# Design review of an antibody Fv against antibiotic biosynthesis monooxygenase

Target, antibiotic biosynthesis monooxygenase from Pseudomonadota (residues unprefixed): MTTMVTLEFPMKDGMQSGFLELLGGALADTRAFDGCIKVETFSETDGSSVLLVEHWKSRKHQEAYFQWRIETGLVALIEPYMAGAPITKYYEIRAE

Starting Fv (heavy chain H:, light chain L:, each numbered sequentially): VH: EVQLQESGTELVKPGASVKISCKASGYTFTNNASHWVKQRPEQGLEWIGYIVLKEGVAKYNEKFKVKATLTADQSSSTAYMQLNSLTSEDSAVYFCKRHLDRSPSSQYWGQGTTLTVSS VL: DIELTQSPSSLSASLGGKVTITCKASQDIRNLLGWYQHKPGKGPRLLIHYASNLNPGIPSRFRGSGSGRDYSFSISNLEGGDIATYYCLQTFGVFTFGGGTKLEIK

Co-folded model of the target and the binder:
């Protein structure tokens, strides 16, 4: 079942621009990962967070992708930018 | 075809240092990390740390942050682990591990490097 | 560091039987737990990722479950090739293995 996923990244002061640059380099691999349908990036206007809205063929595809990112080192690369732990939420797509 | 090759078995004296290598052949992605695992029969498996090859950023298990130094050469797709001030407790098999493409099944392990520290 | 308490440390079972191994984390690890099979002379083999997701190519007789701090792994219809040591691994924090479970088949 197609799943929408949000990832919110709380930003340290002044770090949003550099983080967005890092994402720009990384998201090509995200979009090419098995089961990824779409990824959109949003920046909060006051600089305090970055939001990814992702569509995946299934939750299991996104979970496999997330595990792959942990093991390929992205977590280590983003830590200097983070004010807190990223927030992940999973949504069912509704017909309304 | 796609594989991780570790350096050969080492016999070393206490107090010395050793540098173990792990080279990927076939294809590698630029967003790649090399992980290191210590295996002793009575102690099981221990995760040492990993290095992100392109950026040179390393993360260590606290137990190993003084013992081990991780480095990499992205152009040769080779990761290195140096172990310092060797004691008999460092005698073990050391495995490297990487993901080599965008797949859940892309996890590859080296053949293992046996290190024996004896006087 | 996050501790994983893996139980039991050894098991003996019959061909065609079923075994269950547990892994308890010192804190909530949000399902970031894998199960590995390790045989002498070879690198570890990932069986289950994200607590319950079967890795591609792994038979469905291997199963994982659990959440929060409490995780289980089972092997049904045991075969001689299942003789190995099995480990849980958490990836929520700095990676740590459980103590391992040696499986023997009598």
């Amino acid at each position: 079942m197609t799943t929408m996923v949000t990832l919110e990244f709380p930003m340290k002061d002044g770090m949003q621009s550099g983080f967005l640059e890092l994402l720009g380099g990384a998201l090509a691999d995200t979009r090419a990962f098995d089961g990824c349908i779409k990824v959109e990036t949003f920046s909060e206007t006051d600089g305090s967070s970055v939001l990814l809205v992702e569509h995946w063929k299934s939750r299991k595809h996104q979970e496999a992708y997330f595990q792959w990112r942990i093991e390929t080192g992205l977590v280590a690369l983003i830590e200097p930018y983070m004010a807190g732990a990223p927030i992940t939420k999973y949504y069912e797509i509704r017909a309304e | 075809e796609v594989q991780l090759q570790e350096s050969g078995t080492e016999l070393v004296k206490p107090g010395a240092s050793v540098k173990i290598s792990c080279k990927a052949s076939g294809y590698t992605f630029t967003n790649n990390a090399s992980h290191w695992v210590k295996q002793r029969p009575e102690q099981g498996l221990e995760w040492i740390g990993y290095i992100v090859l392109k950026e040179g950023v390393a993360k260590y298990n606290e137990k190993f942050k003084v013992k081990a130094t991780l480095t990499a050469d992205q152009s040769s797709s080779t990761a290195y682990m140096q172990l310092n001030s060797l004691t008999s407790e460092d005698s073990a098999v050391y495995f490297c591990k990487r993901h080599l493409d965008r797949s859940p099944s892309s996890q590859y392990w080296g053949q293992g490097t046996t290190l024996t520290v004896s006087s | 560091d996050i501790e994983l308490t893996q139980s039991p440390s050894s098991l003996s079972a019959s061909l065609g039987g079923k075994v269950t191994i547990t892994c308890k984390a010192s804190q909530d690890i949000r399902n970031l737990l894998g199960w590995y099979q390790h045989k002498p002379g070879k690198g570890p083999r990932l069986l289950i990722h994200y607590a319950s997701n079967l890795n591609p190519g792994i038979p469905s007789r291997f199963r994982g479950s659990g959440s929060g701090r409490d995780y289980s792994f089972s092997i049904s219809n045991l075969e001689g090739g299942d003789i190995a040591t099995y480990y849980c691994l958490q990836t929520f924090g700095v990676f740590t293995f459980g103590g391992g479970t040696k499986l023997e088949i009598k």

All structures and binding effects described here were predicted, and none was measured.

Variant 1. H:E55N changed a CDR-H2 glutamate that lay against the target's Leu77. With this change, the target was predicted to find the Fv a tighter partner. H:Asn55 kept the contact, although H:Val57 lost Leu77 and H:Arg102 lost Phe33. A neutral amide probably suited the hydrophobic leucine better than a charge did. This became the baseline.

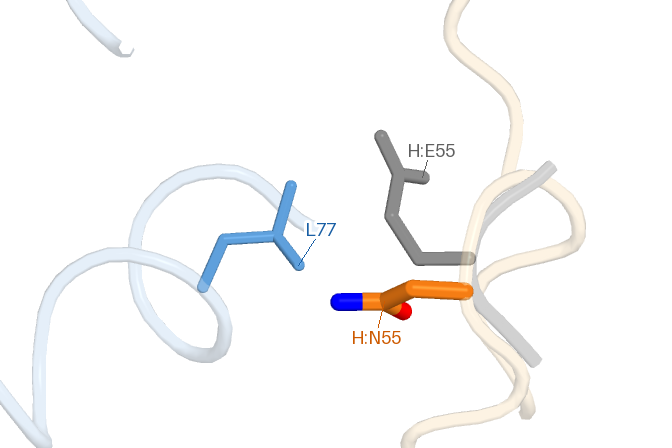
H:E55N beside Leu77, with the old side chain gray, the new one orange and target residues blue. Dashes in these pictures mark polar contacts in a single prediction; the description keeps to bonds found in a majority of the models.

Variant 2. H:A33P, H:D101K and H:P104V came together. In CDR-H1, H:Ala33 had touched Thr72; in CDR-H3, H:Asp101 had hydrogen-bonded to Trp68 through its backbone, and H:Pro104 had contacted Phe33 and Ala64. When these entered the baseline, predicted binding declined. The first two positions kept their contacts, H:Val104 traded Phe33 for Gln67, and H:Val52 lost Gly73 and Leu77. No single change could be blamed, and the set was dropped.

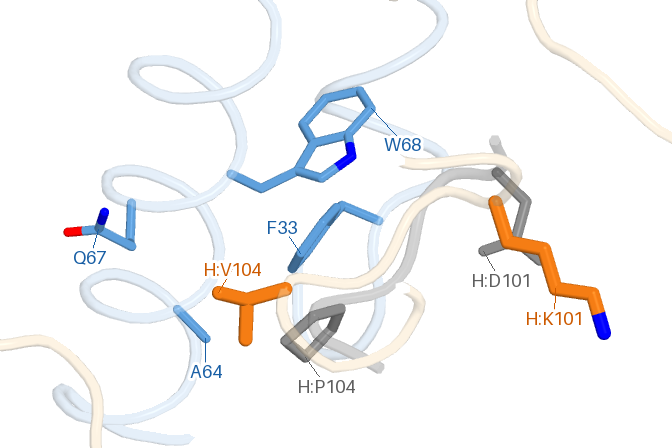
H:P104V and H:D101K with Phe33, Ala64, Gln67 and Trp68.

Variant 3. H:H35K replaced a CDR-H1 histidine that rested against Glu71 and hydrogen-bonded to its backbone. The model said this greatly weakened the interface. No reliable binding pose emerged. Although lysine complements glutamate in charge, the histidine's shape and bonding geometry apparently mattered more. The baseline stood.

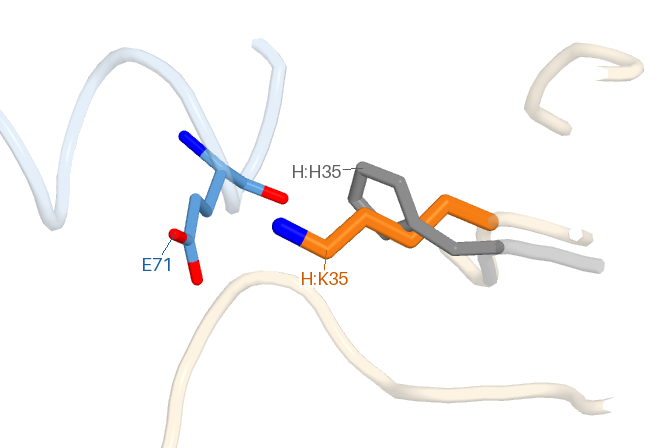
H:H35K near Glu71, with the variant laid onto the earlier design's pose.

Variant 4. H:K59W replaced a CDR-H2 lysine that touched Ala76 and formed a salt bridge with Glu79. The target was expected to find this variant a looser partner. H:Trp59 lay against Val75 and Ala76, and contacts appeared elsewhere with Gly73 and Phe33. The added packing seemingly did not repay the lost charge pair, so lysine stayed.

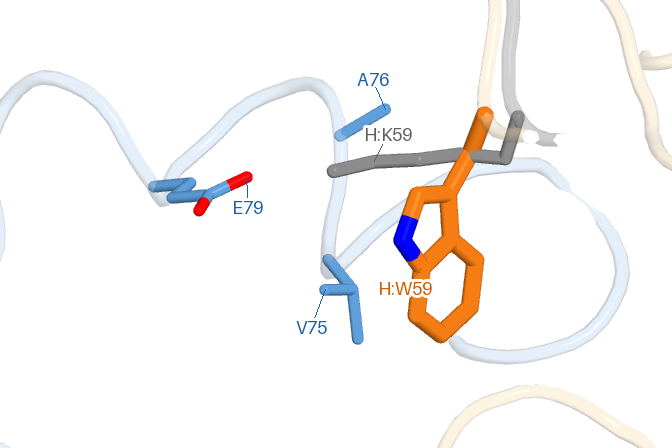
H:K59W with Val75, Ala76 and Glu79.

Variant 5. H:H99V changed a CDR-H3 histidine that contacted Trp68, Glu71 and Thr72 and hydrogen-bonded to Glu71. With valine introduced, computed binding held about steady. H:Val99 touched only Glu71, while H:Val57 regained Leu77 and L:His49 lost Ala64. The histidine's hydrogen bond therefore looked dispensable, but the change was not adopted.

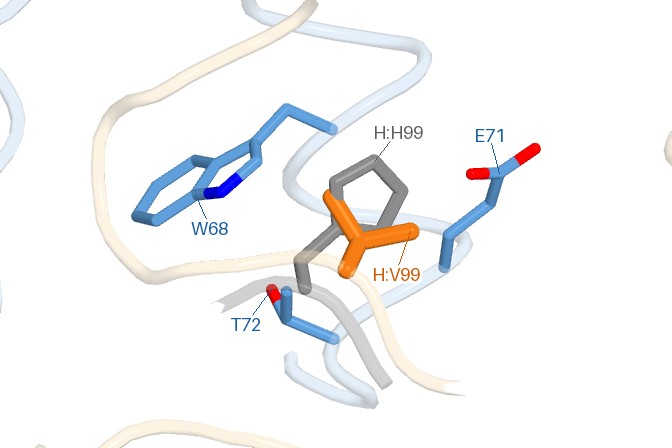
H:H99V with Trp68, Glu71 and Thr72.

Variant 6. H:K59R, H:S106T and L:Y50K were combined. H:Lys59 had engaged Ala76 and Glu79, H:Ser106 in CDR-H3 had grazed Trp68, and L:Tyr50 in CDR-L2 had rested on Glu63. The model indicated a weaker interface. L:Lys50 formed a salt bridge with Glu63, but H:Arg59 only brushed its partners and H:Thr106 made no lasting contact. Light-chain packing on Ala64 and Lys60 also disappeared. These losses may have outweighed the new charge pair, and none of the changes was kept.

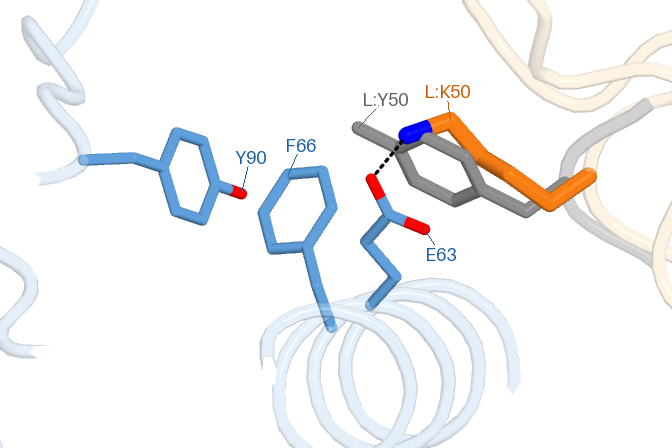
L:Y50K with Glu63, Phe66 and Tyr90.

Variant 7. L:T91H replaced a CDR-L3 threonine that hydrogen-bonded to Gln67. The target was predicted to find the result a looser partner. L:His91 kept the bond and added packing on Gln67, so the contacts did not explain the decline. Threonine was retained.

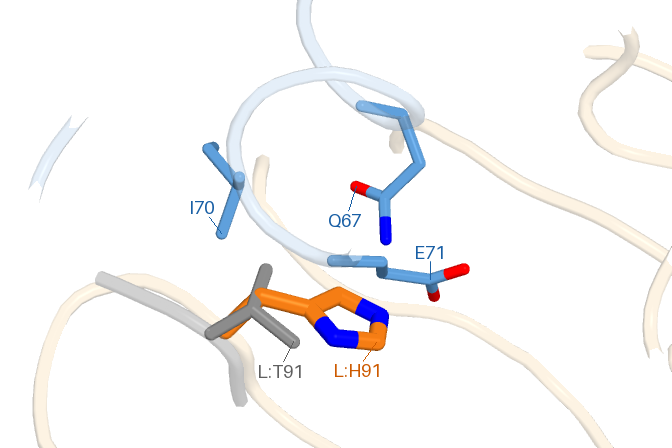
L:T91H with Gln67, Ile70 and Glu71.

Variant 8. H:H35P, H:V52L and L:L32I were made together. H:His35 had held Glu71, H:Val52 in CDR-H2 had covered Gly73 and Leu77, and L:Leu32 in CDR-L1 had lain against Phe66 and Ile70. On their introduction, modelled binding declined sharply. L:Ile32 kept both partners, H:Leu52 kept only Leu77, and H:Pro35 had no stable contact. The Glu79 salt bridge and the L:Phe95 contact with Ile70 also went. Given variant 3, losing the histidine was a plausible but unisolated cause. The set was discarded.

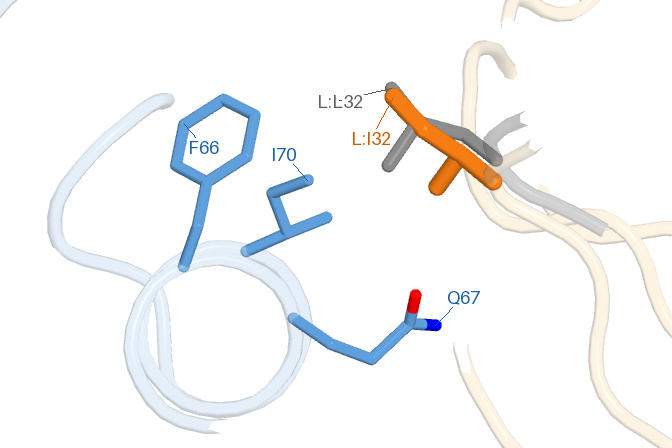
L:L32I with Phe66, Gln67 and Ile70.

Variant 9. L:F95Y added a hydroxyl to the CDR-L3 phenylalanine that sat against Ile70 and Glu71. The model said the interface became much weaker. L:Tyr95 touched only Ile70, and H:Phe29 lost Trp68. The site probably had no room or bonding partner for the hydroxyl, so phenylalanine stayed.

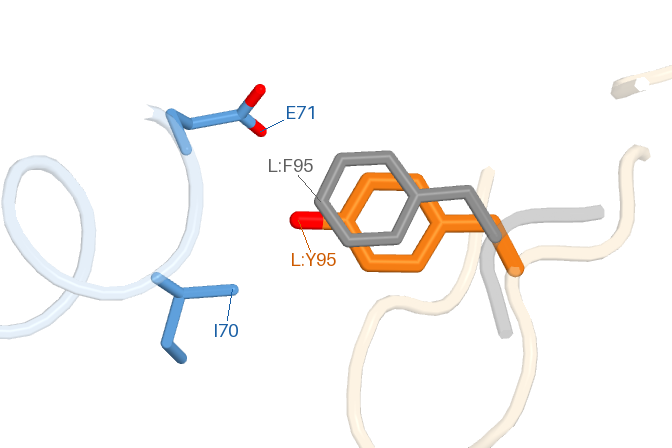
L:F95Y with Ile70 and Glu71.

Variant 10. H:H35D put aspartate in place of the histidine bonded to the Glu71 backbone. The target was expected to find this Fv a far looser partner, and the change was rejected. The model could not settle on a pose. Repulsion from Glu71 may have contributed, but the similar result with lysine pointed to a need for histidine itself.

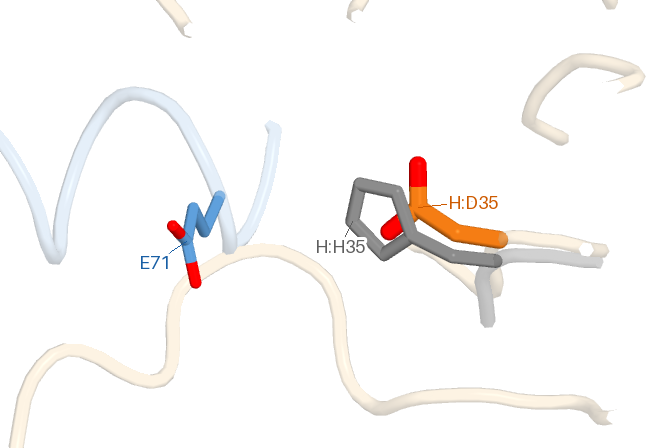
H:H35D near Glu71, with the variant laid onto the earlier design's pose.

Variant 11. H:A33P, this time alone, replaced the alanine touching Thr72. When it entered the baseline, predicted binding fell steeply, with no dependable pose. Proline may have distorted CDR-H1 near H:His35, although the contacts did not explain why variant 2 had tolerated it better. Alanine was kept.

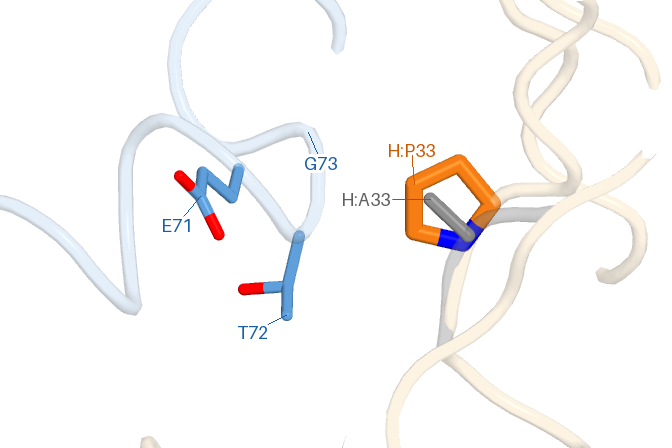
H:A33P with Glu71, Thr72 and Gly73.

Variant 12. H:S103I, L:L32P and L:N53Q were combined. H:Ser103 in CDR-H3 had skimmed Phe33 and Trp68, and L:Leu32 had covered Phe66 and Ile70. L:Asn53 in CDR-L2 had touched Lys60 and hydrogen-bonded to Glu63. The model reported a greatly weakened interface. L:Gln53 preserved both interactions, but H:Ile103 found no steady partner, L:Pro32 merely grazed Gln67, and H:Gln107 lost its bond to Glu71. Uncovering the hydrophobic Phe66 and Ile70 was one likely cost. The baseline stood.

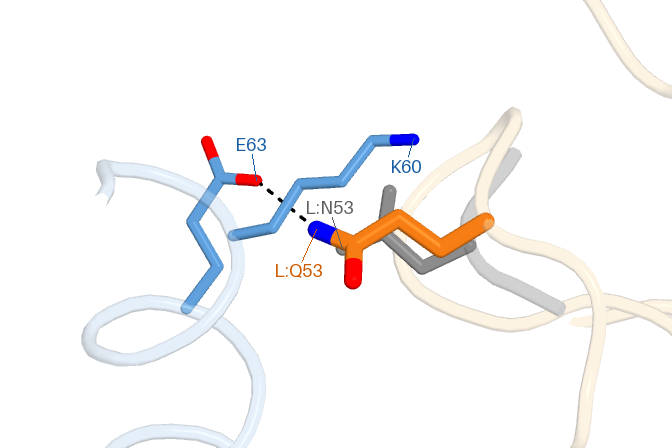
L:N53Q with Lys60 and Glu63.

Variant 13. H:F29D, H:P104E and L:F95L came together. H:Phe29 in CDR-H1 had touched the target's Asp29, Trp68 and Thr72; H:Pro104 had touched Phe33 and Ala64; and L:Phe95 had touched Ile70 and Glu71. The target was predicted to find this a much looser partner. H:Asp29 sat near the target's Asp29, H:Glu104 lay on Ala64 and Gln67 close to Glu71, and L:Leu95 made no consistent contact. Charge repulsion and lost packing could both have contributed. All were dropped.

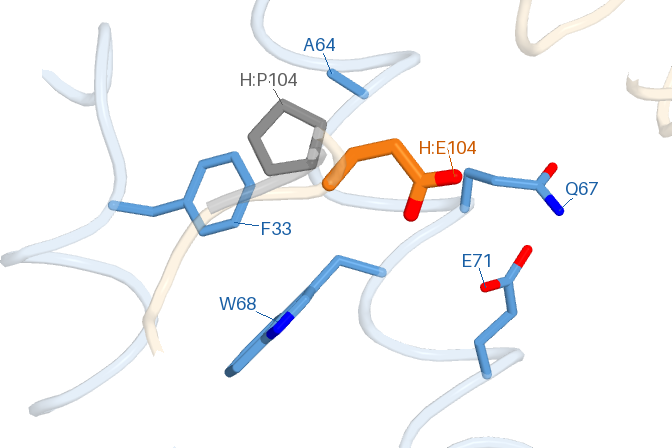
H:P104E with Phe33, Ala64, Gln67, Trp68 and Glu71.

Variant 14. H:P104I alone replaced the proline against Phe33 and Ala64. With it introduced, computed binding improved. H:Ile104 gave up Phe33 but packed against Ala64, Gln67 and Trp68. It probably covered this helix face better, reaching further than valine had and lacking glutamate's charge, though those two had been tested only in combinations. This became the baseline.

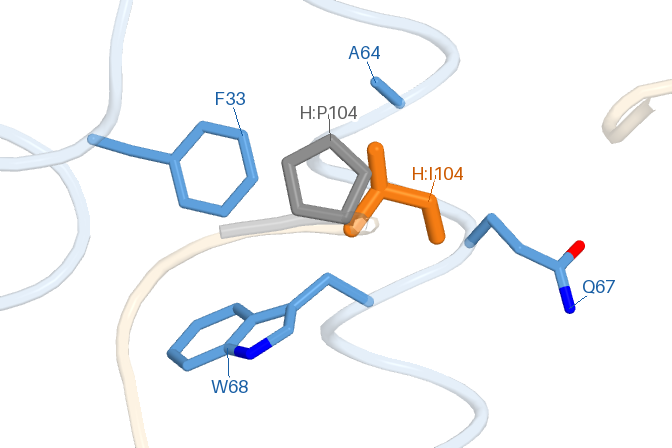
H:P104I with Phe33, Ala64, Gln67 and Trp68.

Variant 15. L:Y50D replaced the tyrosine resting on Glu63. The model said this severely weakened the interface, and it gave no trustworthy pose. Removing the ring while placing a negative charge beside Glu63 was the likely cause. Tyrosine stayed.

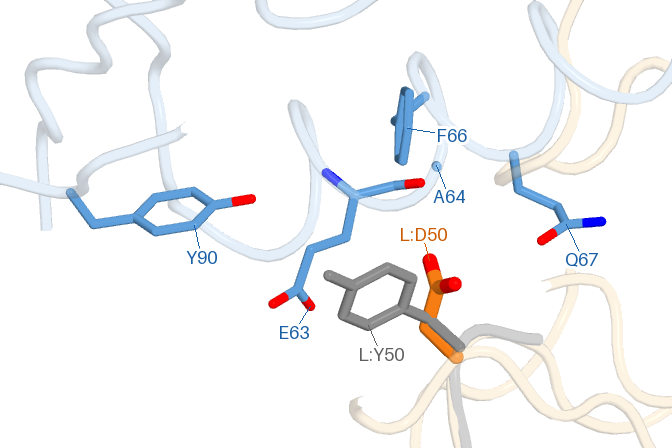
L:Y50D with Glu63, Ala64, Phe66, Gln67 and Tyr90, with the variant laid onto the earlier design's pose.

Variant 16. H:H99Q changed the histidine that touched Trp68, Glu71 and Thr72 and bonded to Glu71. The target was expected to find this an essentially unchanged partner. H:Gln99 kept the packing without the hydrogen bond, while H:Tyr50 picked up Gly73 and H:Lys59 picked up Ala76. As with valine, the position appeared tolerant. The baseline was left as it was.

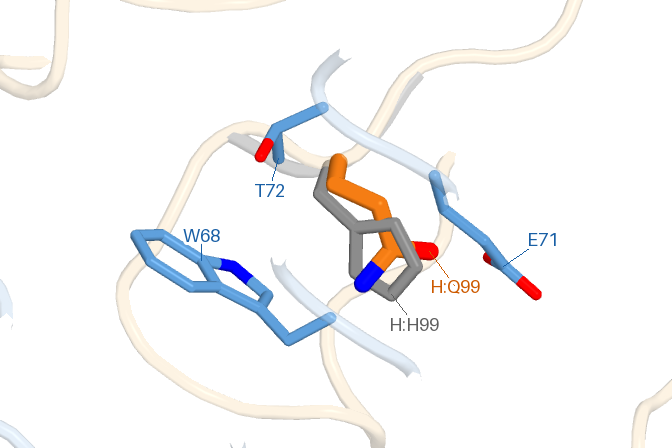
H:H99Q with Trp68, Glu71 and Thr72.

Variant 17. H:F29H, H:R102K and L:T91V were combined. H:Phe29 and the CDR-H3 residue H:Arg102 had both contacted the target's Asp29 and Trp68, the arginine forming a salt bridge with Asp29. L:Thr91 had bonded to Gln67. When the changes entered the baseline, predicted binding declined. H:Lys102 preserved the arginine's interactions, H:His29 made no stable contact, and L:Val91 exchanged the hydrogen bond for packing on Ile70. That lost bond may have mattered, but it was not isolated. The set was not kept.

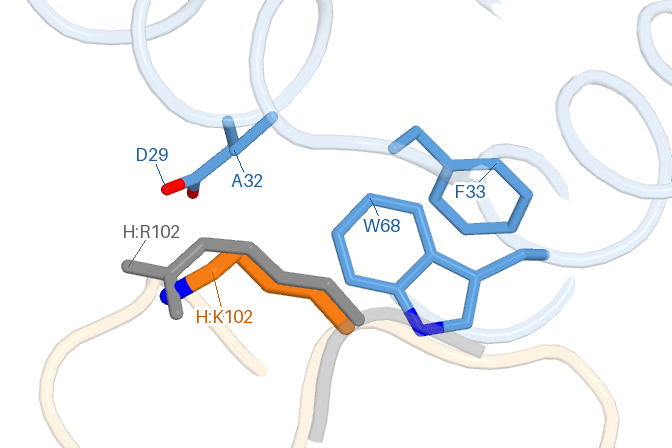
H:R102K with Asp29, Ala32, Phe33 and Trp68.

Variant 18. H:F29K, H:V52I and H:H99Y came together. H:Phe29 had touched the target's Asp29 and Trp68, H:Val52 had covered Gly73 and Leu77, and H:His99 had engaged Trp68, Glu71 and Thr72. The model said the set strengthened the interface. H:Ile52 and H:Tyr99 kept their predecessors' contacts, including the bond to Glu71, while H:Lys29 had no steady partner. H:Asn32 gained Thr72, and H:Arg102 gained Phe33 and a backbone-to-backbone hydrogen bond with Asp34. The Glu79 salt bridge was lost, as was packing of H:Tyr50 on Ala76 and H:Ile104 on Trp68. Larger side chains at H:52 and H:99 may have fitted more snugly, but no change could be credited alone. All were carried forward.

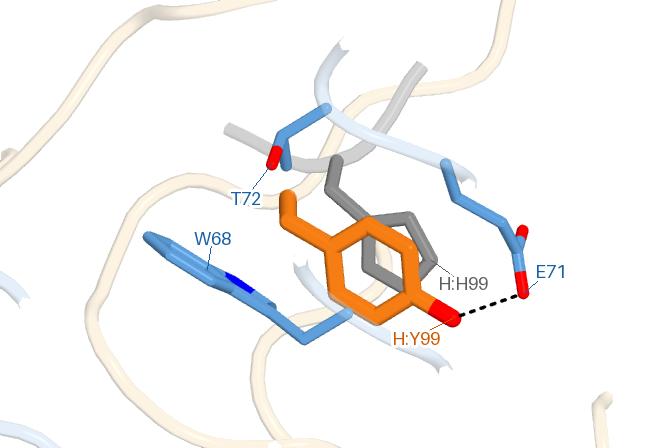
H:H99Y with Trp68, Glu71 and Thr72.

Variant 18 was the best design overall, carrying H:F29K, H:V52I, H:E55N, H:H99Y and H:P104I. It was predicted to bind far better than the starting Fv, with a confidently modelled interface.

Final sequence: VH: EVQLQESGTELVKPGASVKISCKASGYTKTNNASHWVKQRPEQGLEWIGYIILKNGVAKYNEKFKVKATLTADQSSSTAYMQLNSLTSEDSAVYFCKRYLDRSISSQYWGQGTTLTVSS VL: DIELTQSPSSLSASLGGKVTITCKASQDIRNLLGWYQHKPGKGPRLLIHYASNLNPGIPSRFRGSGSGRDYSFSISNLEGGDIATYYCLQTFGVFTFGGGTKLEIK

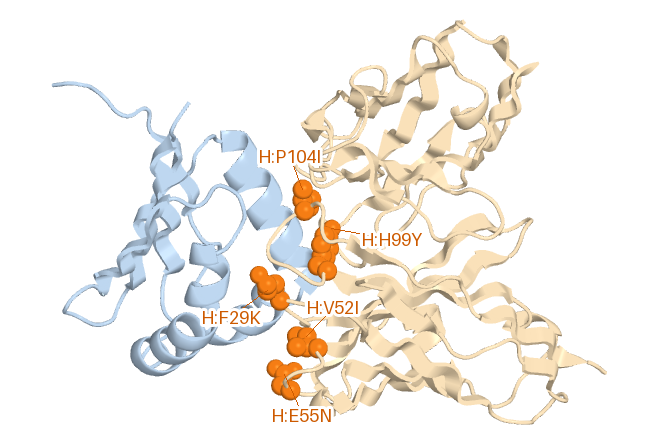
The final complex, with the target pale blue, the binder pale orange and side chains that differ from the start as orange spheres.

The predictions favored a binder centered on the target's helical stretch from Lys60 to Thr72. Glu71 was the hub, held by H:His35 at its backbone, a salt bridge from H:Lys97, a hydrogen bond from H:Tyr99 and packing from L:Phe95. Histidine at H:35 and unsubstituted phenylalanine at L:95 looked most worth preserving, along with the small H:Ala33 against Thr72. H:99 accepted varied side chains, and H:29 did not need a target contact.

Around that hub, the predictions favored branched hydrophobic residues at H:104 on Ala64 and Gln67, at L:32 on Phe66 and Ile70, and at H:52 on Gly73 and Leu77, with a neutral residue at H:55. The preferred designs kept a small hydrogen-bonding residue at L:91 for Gln67, tyrosine at L:50 and an amide at L:53 for Glu63, and a positive charge at H:102 for Asp29. They also kept lysine at H:59, although its salt bridge did not survive in the final design.

The predictions argued against new acidic residues near the target's Asp29, Glu63 or Glu71, against proline at H:33 and probably at H:35 and L:32, and against extra bulk at L:91 or H:59. An added contact or salt bridge did not by itself ensure better predicted binding.